The target is the small ribosomal subunit protein bS20 from Candidatus Paceibacterota, in a sequence that may be one domain of it.

Target: MPVLKNAKKALRSSKRKALHNAQLRSQMRTAVKTVQVKKTAEALSQAYRFIDRAAKKSLIHPNAAGRMKQQAASLVQ

Starting nanobody, with residues numbered straight along the chain: EVQLVESGGGLVQPGGSLRLSCAASGRAFRIKIMAWFRQAPGQEREFVAGINVVSGRTLYADSVRGRFTNSRDNSKNTLYLQMNSLRAEDTAVYYCAADLILFEGELSDEDGYDYWGQGTLVTVSS

The two are predicted to dock like this:
Amino acid sequence: MPVLKNAKKALRSSKRKALHNAQLRSQMRTAVKTVQVKKTAEALSQAYRFIDRAAKKSLIHPNAAGRMKQQAASLVQ
Amino acid sequence: EVQLVESGGGLVQPGGSLRLSCAASGRAFRIKIMAWFRQAPGQEREFVAGINVVSGRTLYADSVRGRFTNSRDNSKNTLYLQMNSLRAEDTAVYYCAADLILFEGELSDEDGYDYWGQGTLVTVSS
Repeated sequence: MPVLKNAKKALRSSKRKALHNAQLRSQMRTAVKTVQVKKTAEALSQAYRFIDRAAKKSLIHPNAAGRMKQQAASLVQ
Repeated sequence: EVQLVESGGGLVQPGGSLRLSCAASGRAFRIKIMAWFRQAPGQEREFVAGINVVSGRTLYADSVRGRFTNSRDNSKNTLYLQMNSLRAEDTAVYYCAADLILFEGELSDEDGYDYWGQGTLVTVSS
């Protein structure tokens, strides 16, 4: 049953990507919220790292990544 | 930082209307997103309607689209939910939520909101 096998393979792959993507989004959110709490250059650097990672993985558009970095930088002030 | 107070809940007949209000105070000028969520007894809390305060874009759950209208008065920092054509399944406690950080494309995710009101009960019953 090639069609059933391919459909099951696609479902397993889609489920693993969805979980991985949710973990990356959670890490980015946590990093940005940490800037809001701590207001340190170290926290901001970590937020930039996770925002860039999310953009590299195509979870957010590069333009959205730029806006998110600007938003994170404003939280320090 | 931000306090949210809902009002306008009550008892209404099917087909009726209610308007909910959510007044934001404190550092309300920093709010970037606001939303309504609802929770019926024994159910998970679900998204109803949200607004991107910066762009003005709104998002509605499919179950309420065309019946509910989300709007915001920026001068009063107040979010409104006009609920028309109410049905029994709309019975729930309605919560206002807000956040100071906009994660684009995530208006419906309750984990995106740090600030919550106490809730206002809406009962739709004959």

The structures here, and every effect on binding, come from a prediction model and not from a laboratory test.

The first candidate carries I101S and D111P, both in the long CDR3 loop. Its interface with the target is plausibly less stable than the starting design's, so the start remains the incumbent. There, the binder's Ile101 lies against the target's Val32, Lys33, Gln36 and Leu75, while the backbone of Asp111 hydrogen-bonds to the target's Arg29. With the edits, the model cannot place either residue with confidence. A likely factor is that serine is too small and polar to replace isoleucine's greasy contact, though proline came along with it and the two effects cannot be separated.

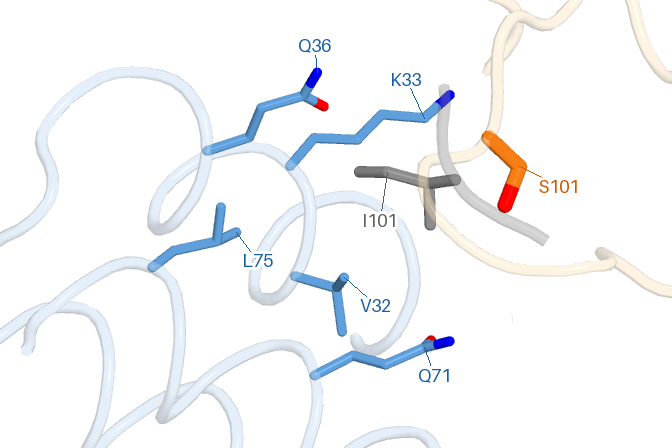
Close-up of I101S, with the old side chain in gray, the new one in orange and the target's Val32, Lys33, Gln36, Gln71 and Leu75 in blue. These views use one predicted model apiece and draw its polar contacts as dashes; a bond that most other predictions lack is treated as absent in the text.

Next come D99W and E104D, again in CDR3. This is probably a worse binder, and the incumbent stays. Before the edits, the binder's Asp99 forms a salt bridge with the target's Lys33, and its Glu104 pairs with Arg67 while also resting on Ala64. Afterwards neither new side chain has a dependable position. Tryptophan gives up the negative charge that suited Lys33, and aspartate keeps its charge but is shorter than glutamate; either change could plausibly contribute.

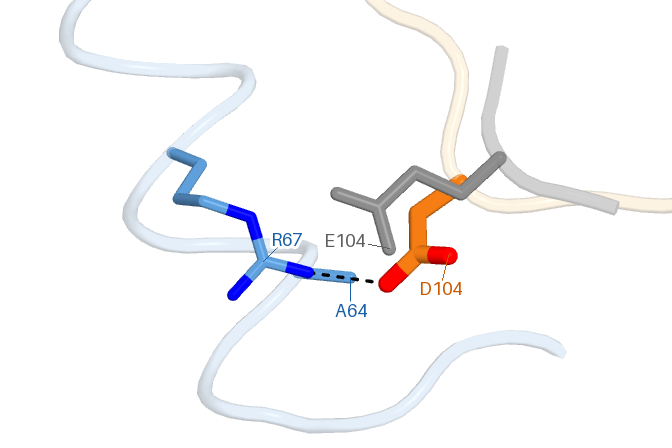
Close-up of E104D, with the target's Ala64 and Arg67.

The next candidate pairs D99N with D111L. Its predicted affinity for the target falls relative to the incumbent, which is kept. Asparagine is close to aspartate in size but neutral, so the salt bridge to the target's Lys33 can no longer form. Position 111 had been contributing a backbone hydrogen bond to Arg29, and the model gives no trustworthy view of what leucine does there. The lost charge is a reasonable suspect, but the pair does not isolate it.

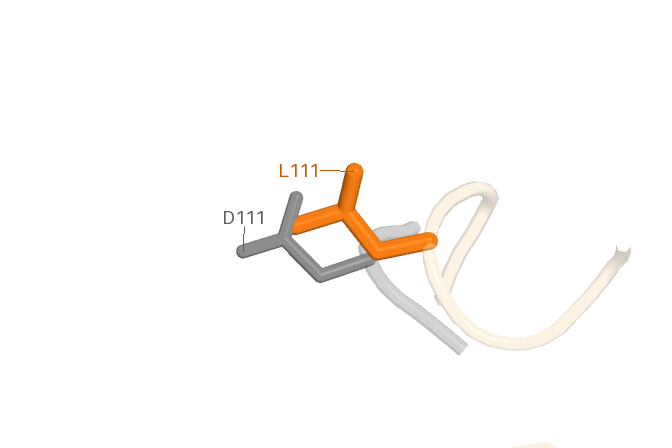
Close-up of D111L, where no target residue is close enough to be drawn.

Further along CDR3, G112V and D114A are tried together. The interface after these edits is plausibly less stable, and the incumbent stands. Gly112 only grazes the target's Arg29 and Lys33, whereas Asp114 makes a salt bridge with Lys33. The altered loop has no confidently predicted contacts at either position. Alanine removes the charge at 114 and offers little surface in exchange, which may be part of the cost.

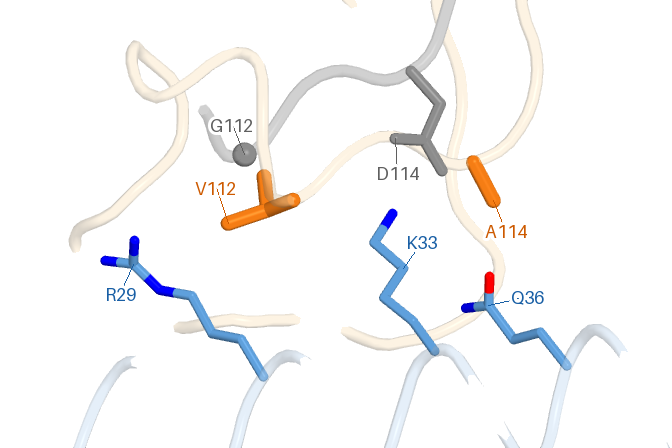
Close-up of D114A and G112V, with the target's Arg29, Lys33 and Gln36.

Now three CDR3 edits arrive at once: D99N, D111G and D114V. This is probably a better binder, and it becomes the incumbent. The whole pose shifts. Asn99 now makes only light contact with the target's Gln36, the backbone of Gly111 hydrogen-bonds to Lys33 instead of Arg29, and Val114 lies against Lys33 and Gln36. Elsewhere, the binder's Glu1 gains a salt bridge with Lys39, Arg30 a hydrogen bond to Ser74, and Lys32 a contact with Gln71, while Ile101 and Phe103 both leave Lys33. These new contacts plausibly outweigh two lost salt bridges, but no single edit can claim the gain.

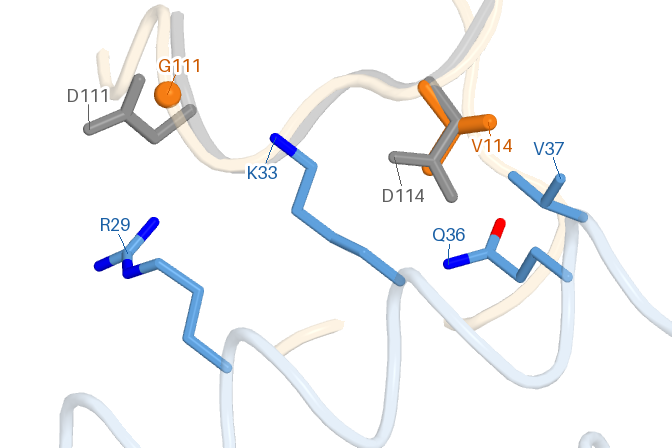
Close-up of D114V and D111G, the old binder laid onto the new pose, with the target's Arg29, Lys33, Gln36 and Val37.

From this incumbent, the next candidate takes N99Y, D109E and Y115F. Its predicted affinity falls sharply, and the edits are dropped. In the incumbent, the binder's Asp109 holds a salt bridge with the target's Arg29, while Asn99 and Tyr115 touch the target only lightly, near Gln36 and, for Tyr115, Lys39. None of the three replacements can be placed reliably. Glutamate preserves the charge but is longer than aspartate, and tyrosine is much bulkier than asparagine, so poor fit is a plausible cause, with the culprit unresolved.

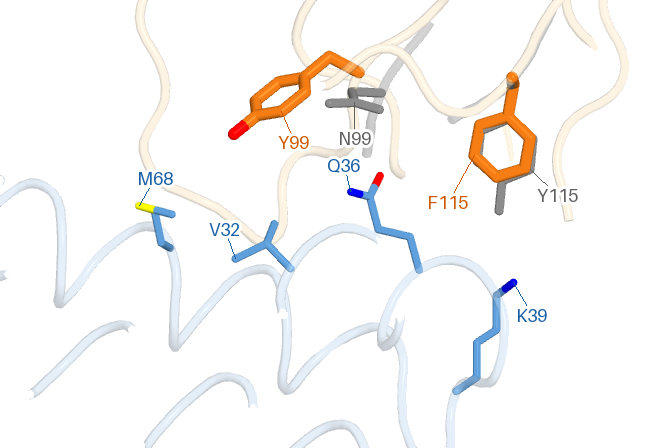
Close-up of Y115F and N99Y, the variant laid onto the earlier design's pose, with the target's Val32, Gln36, Lys39 and Met68.

G112V returns, this time as a lone edit. The interface is plausibly less stable with it, so glycine is retained. Val112 does gain contact with the target's Arg29, and Asn99 picks up a hydrogen bond to Gln36. Against that, the binder's Glu1 loses its salt bridge with Lys39. That lost charge pairing may matter, but the contacts alone do not settle why the balance is unfavorable.

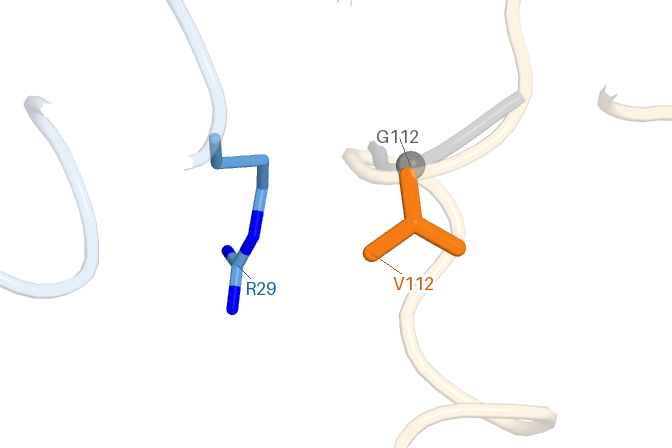
Close-up of G112V, with the target's Arg29.

The next edit moves to CDR1: R27F. This is probably a better binder, and Phe27 is carried forward. The incumbent's Arg27 sits at the edge of the interface, just brushing the target's Lys39 and Leu75. Phe27 instead settles against Lys39. Arginine and lysine are both positively charged, so replacing the arginine plausibly removes some repulsion while giving the lysine's carbon chain a greasy surface to meet.

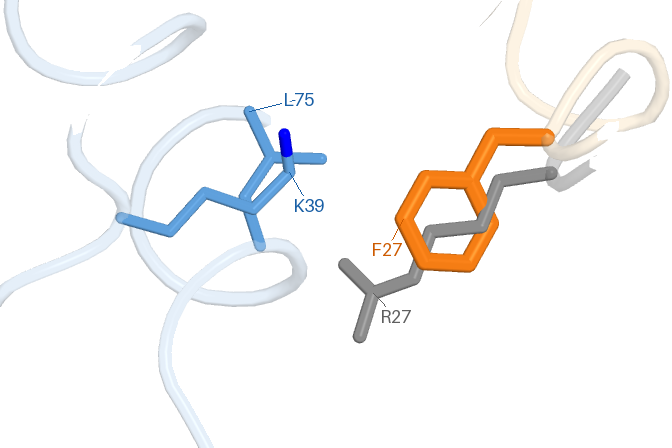
Close-up of R27F, with the target's Lys39 and Leu75.

Back in CDR3, the next candidate combines I101K, D109Y and Y113W. Its predicted affinity drops a long way below the incumbent's, which is unchanged. Since the pose shift, the binder's Ile101 has been surrounded by the target's Val32, Gln36, Met68, Gln71, Ala72 and Leu75. Asp109 pairs with Arg29, and Tyr113 is only marginally in contact with Lys33. All three contacts become uncertain. A charged lysine is a poor match for a largely greasy pocket, and tyrosine cannot replace aspartate's negative charge; both are plausible contributors.

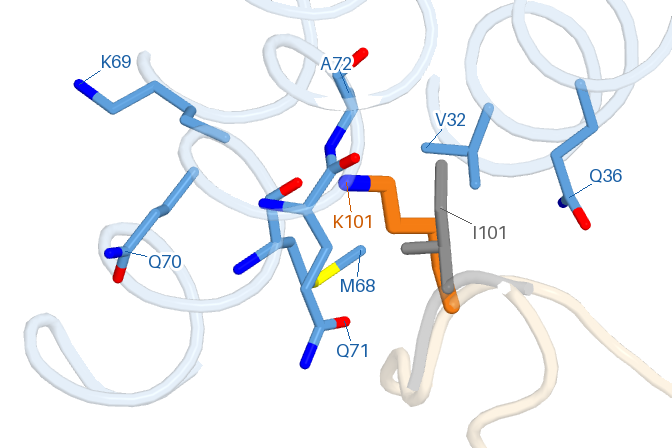
Close-up of I101K, the variant laid onto the earlier design's pose, with the target's Val32, Gln36, Met68, Lys69, Gln70, Gln71 and Ala72.

The following candidate joins R30V in CDR1 to D109E in CDR3. Its interface is plausibly far less stable, and neither edit is kept. The binder's Arg30 hydrogen-bonds to the target's Ser74, including its backbone, and Asp109 holds Arg29. The model commits to no position for the new side chains. Valine cannot form a side-chain hydrogen bond, which fits the loss at 30, although the longer acid at 109 may be equally to blame.

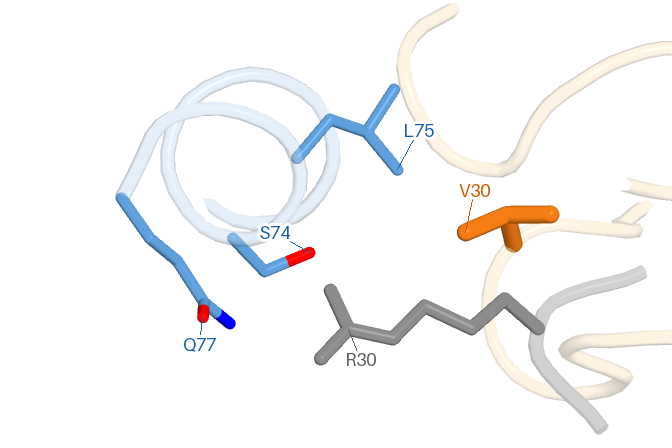
Close-up of R30V, the variant laid onto the earlier design's pose, with the target's Ser74, Leu75 and Gln77.

Next, R57S in CDR2 is paired with G112V in CDR3. This is probably a better binder, and both edits join the incumbent. Position 57 has no lasting contact with the target before or after. Val112 again lies against the target's Arg29, and the binder's Glu106 now forms a salt bridge with that same arginine. This added charge pairing may help explain the gain. G112V looked unfavorable alone in an earlier background, but this one differs by both Phe27 and Ser57, so the reason for the reversal stays open.

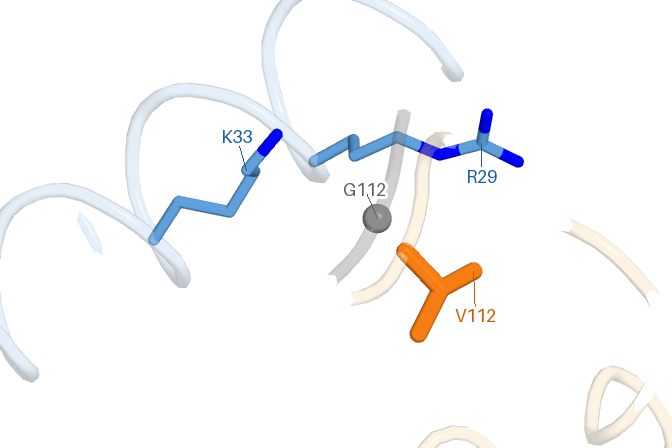
Close-up of G112V, with the target's Arg29 and Lys33.

G111L is the next edit, alone in CDR3. Predicted affinity stays about level with the incumbent, so glycine remains. The contact at this position is a hydrogen bond from the binder's backbone to the target's Lys33, and it survives the change. The only recorded loss is a contact between the binder's Arg30 and Ser74. Because the backbone does the work here, the side chain plausibly matters little.

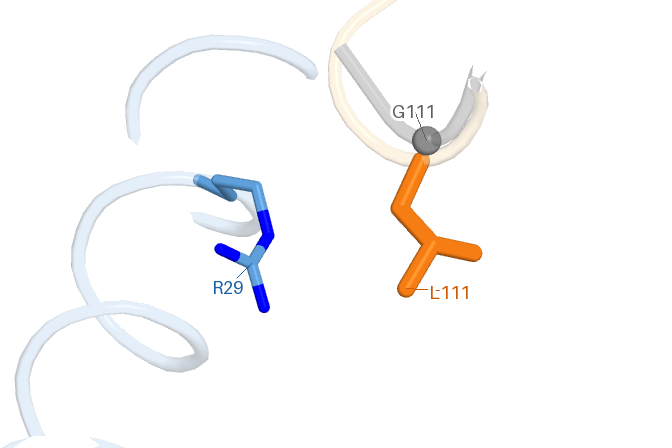
Close-up of G111L, with the target's Arg29.

The next candidate brings together K32S in CDR1 and D109L in CDR3. The interface is plausibly much less stable, and the incumbent holds. The binder's Lys32 lies along the target's Gln71, and Asp109 is paired with Arg29. Neither replacement has a reliable predicted contact. Serine is too short to cover what lysine covers, and leucine has no charge to offer Arg29, so either loss could be behind the decline.

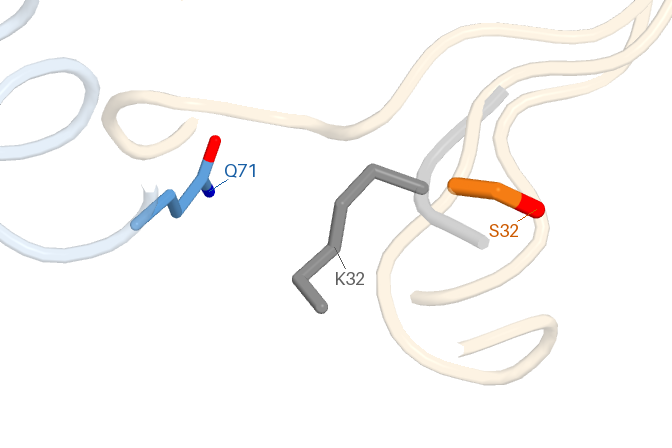
Close-up of K32S, the variant laid onto the earlier design's pose, with the target's Gln71.

Three CDR3 edits follow: N99F, L100V and Y115R. This is probably a far worse binder, and nothing is carried over. In the incumbent, Asn99 is a light neighbor of the target's Gln36. Leu100 rests on Gln36 and Leu75 and adds a backbone hydrogen bond to Gln36, whose own backbone receives attention from Tyr115's side chain through another hydrogen bond. The modelled contacts all become unreliable. So much change in size and charge around one glutamine plausibly disturbs the fit, without showing which edit matters most.

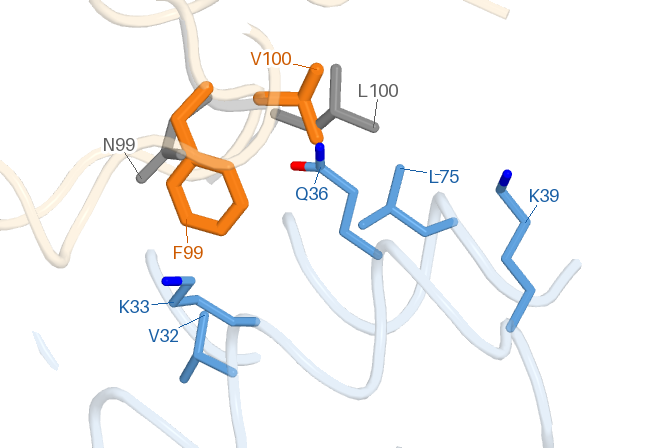
Close-up of L100V and N99F, with the target's Val32, Lys33, Gln36, Lys39 and Leu75.

L107G and Y115W come next, both in CDR3. Predicted affinity rises relative to the incumbent, and this candidate takes its place. Position 107 makes no lasting contact with either residue. At 115, tyrosine's hydrogen bond to the backbone of the target's Gln36 gives way to tryptophan lying against that residue. The binder's Ile101 also gains a backbone hydrogen bond to Gln36, while Arg30 loses a contact with Ser74. Tryptophan's larger aromatic surface may help, but glycine at 107 could contribute too.

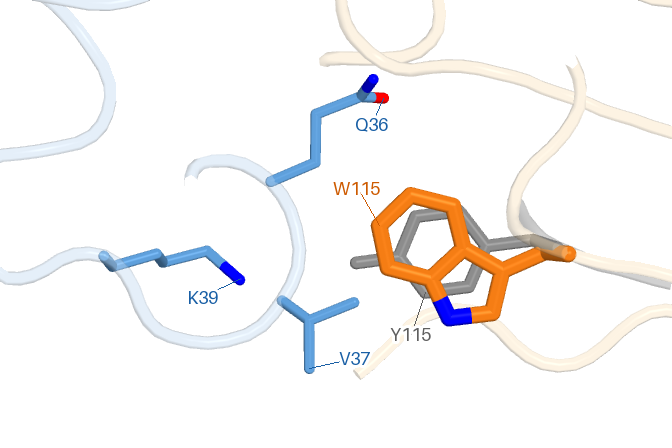
Close-up of Y115W, with the target's Gln36, Val37 and Lys39.

The next candidate changes CDR3 at three contact positions: I101V, F103S and V114Y. Its interface is plausibly far less stable, and the incumbent is untouched. Ile101 still occupies its greasy pocket, Phe103 covers the target's Met28, Arg29, Val32 and Met68, and Val114 meets Lys33 and Gln36. None of these contacts can be confirmed in the variant. Small, polar serine in place of phenylalanine would plausibly uncover the most greasy surface, though the other two edits may also cost something.

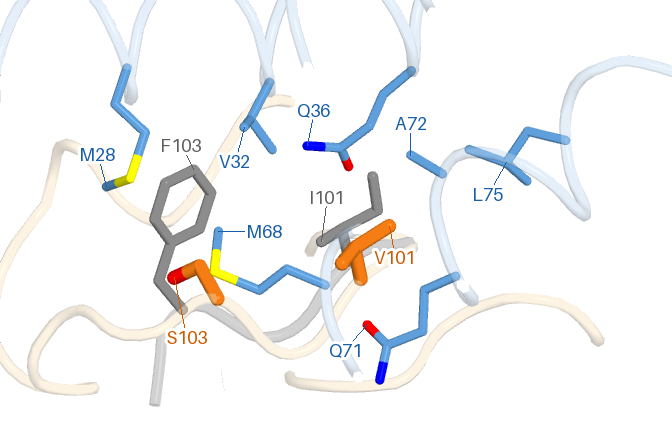
Close-up of I101V and F103S, the variant laid onto the earlier design's pose, with the target's Met28, Val32, Gln36, Met68, Gln71, Ala72 and Leu75.

I101T and L102F are tried as neighbors in CDR3. This is probably a far worse binder, and both originals stay. Alongside Ile101's broad contact, Leu102 supplies a backbone hydrogen bond to the target's Gln71. The model loses confidence in both. Threonine is more polar than isoleucine, a plausible handicap in this pocket, while bulkier phenylalanine next door may disturb the loop; the pair leaves their shares unknown.

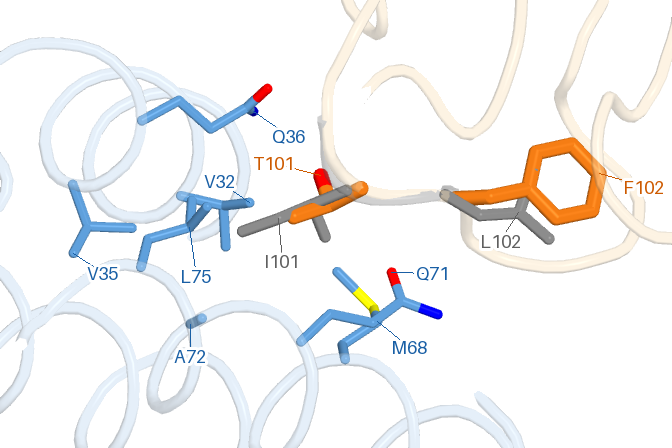
Close-up of I101T and L102F, the variant laid onto the earlier design's pose, with the target's Val32, Val35, Gln36, Met68, Gln71, Ala72 and Leu75.

F27R and W115Y restore two starting residues, in CDR1 and CDR3. Predicted affinity stays roughly level, so the incumbent is kept. Arg27 has no lasting contact where Phe27 had met the target's Lys39. Tyr115 recovers its side-chain hydrogen bond to the backbone of Gln36, though the binder's Leu100 no longer rests on that residue. The regained polar contact may offset the lost packing, which suggests that neither aromatic is strictly required.

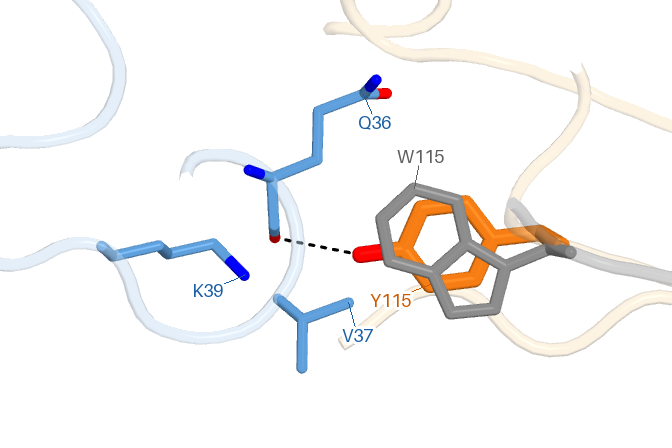
Close-up of W115Y, with the target's Gln36, Val37 and Lys39.

The candidate after that joins K32T in CDR1 to N99H in CDR3. Its predicted affinity falls far below the incumbent's, and neither edit is adopted. Lys32 had been lying along the target's Gln71, with Asn99 close to Gln36. Both new residues lack a confident placement. Threonine is shorter than lysine and cannot reach as far, a plausible reason for trouble, but histidine's part is unresolved.

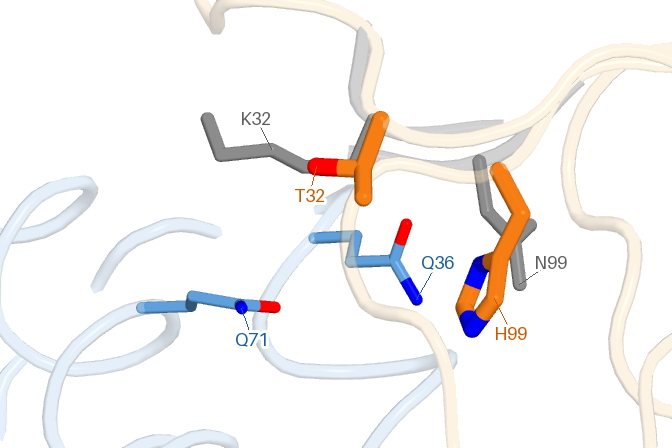
Close-up of K32T and N99H, the variant laid onto the earlier design's pose, with the target's Gln36 and Gln71.

That leaves the candidate that introduced L107G and Y115W as the overall best. It is predicted to bind far better than the starting design, with moderate confidence in its modelled interface.

Final design: EVQLVESGGGLVQPGGSLRLSCAASGFAFRIKIMAWFRQAPGQEREFVAGINVVSGSTLYADSVRGRFTNSRDNSKNTLYLQMNSLRAEDTAVYYCAANLILFEGEGSDEGVYVWWGQGTLVTVSS

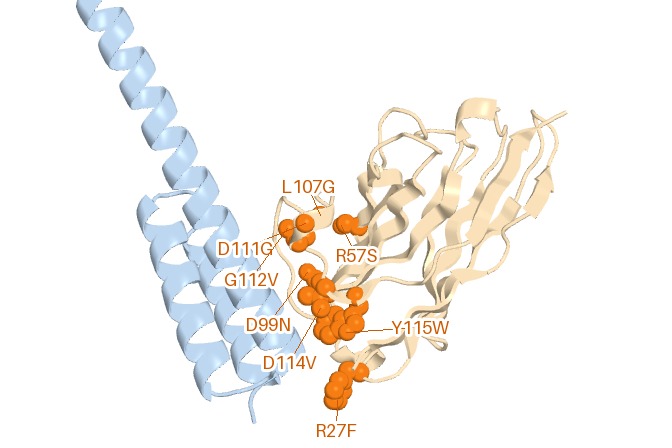
The whole final complex, with the target in pale blue, the binder in pale orange and the side chains that differ from the start as orange spheres.

What the predictions favor against this target is a greasy CDR3 core framed by well-placed charges. Ile101 and Phe103 carry that core, meeting the target's Val32 and Met68 among others. Position 101 seems to want a large, greasy side chain: serine, lysine, threonine and even valine all appeared in losing candidates, though always with other edits. Phe103 is best left alone on similar, equally unisolated evidence. Leu100 and Leu102 add backbone hydrogen bonds to Gln36 and Gln71, and changes there also came only in losing combinations.

Around the core, the target's arginines favor acids. Glu104 pairs with Arg67, Glu106 with Arg25 and Arg29, and Asp109 with Arg29. At 109, glutamate, tyrosine and leucine all featured in far worse candidates, so both charge and length may count. Negative charge is not needed everywhere, however: Asn99, Gly111 and Val114 together replaced three aspartates in a winning candidate. Bulky or aromatic residues at 99 are a risk, while 111 seems to tolerate leucine as well as glycine in the later design.

In CDR1, a long Lys32 against Gln71 and a hydrogen-bonding Arg30 at Ser74 look worth keeping. Phe27 helped when tested alone, yet its later reversal alongside W115Y cost nothing clear, so it is a preference, not a requirement. Position 115 appears to accept tryptophan or tyrosine near Gln36. Val112 depends on its surroundings, and is best judged in the design that will carry it. Above all, the predictions advise against trading the greasy core for polar residues, or Asp109 for anything tried so far.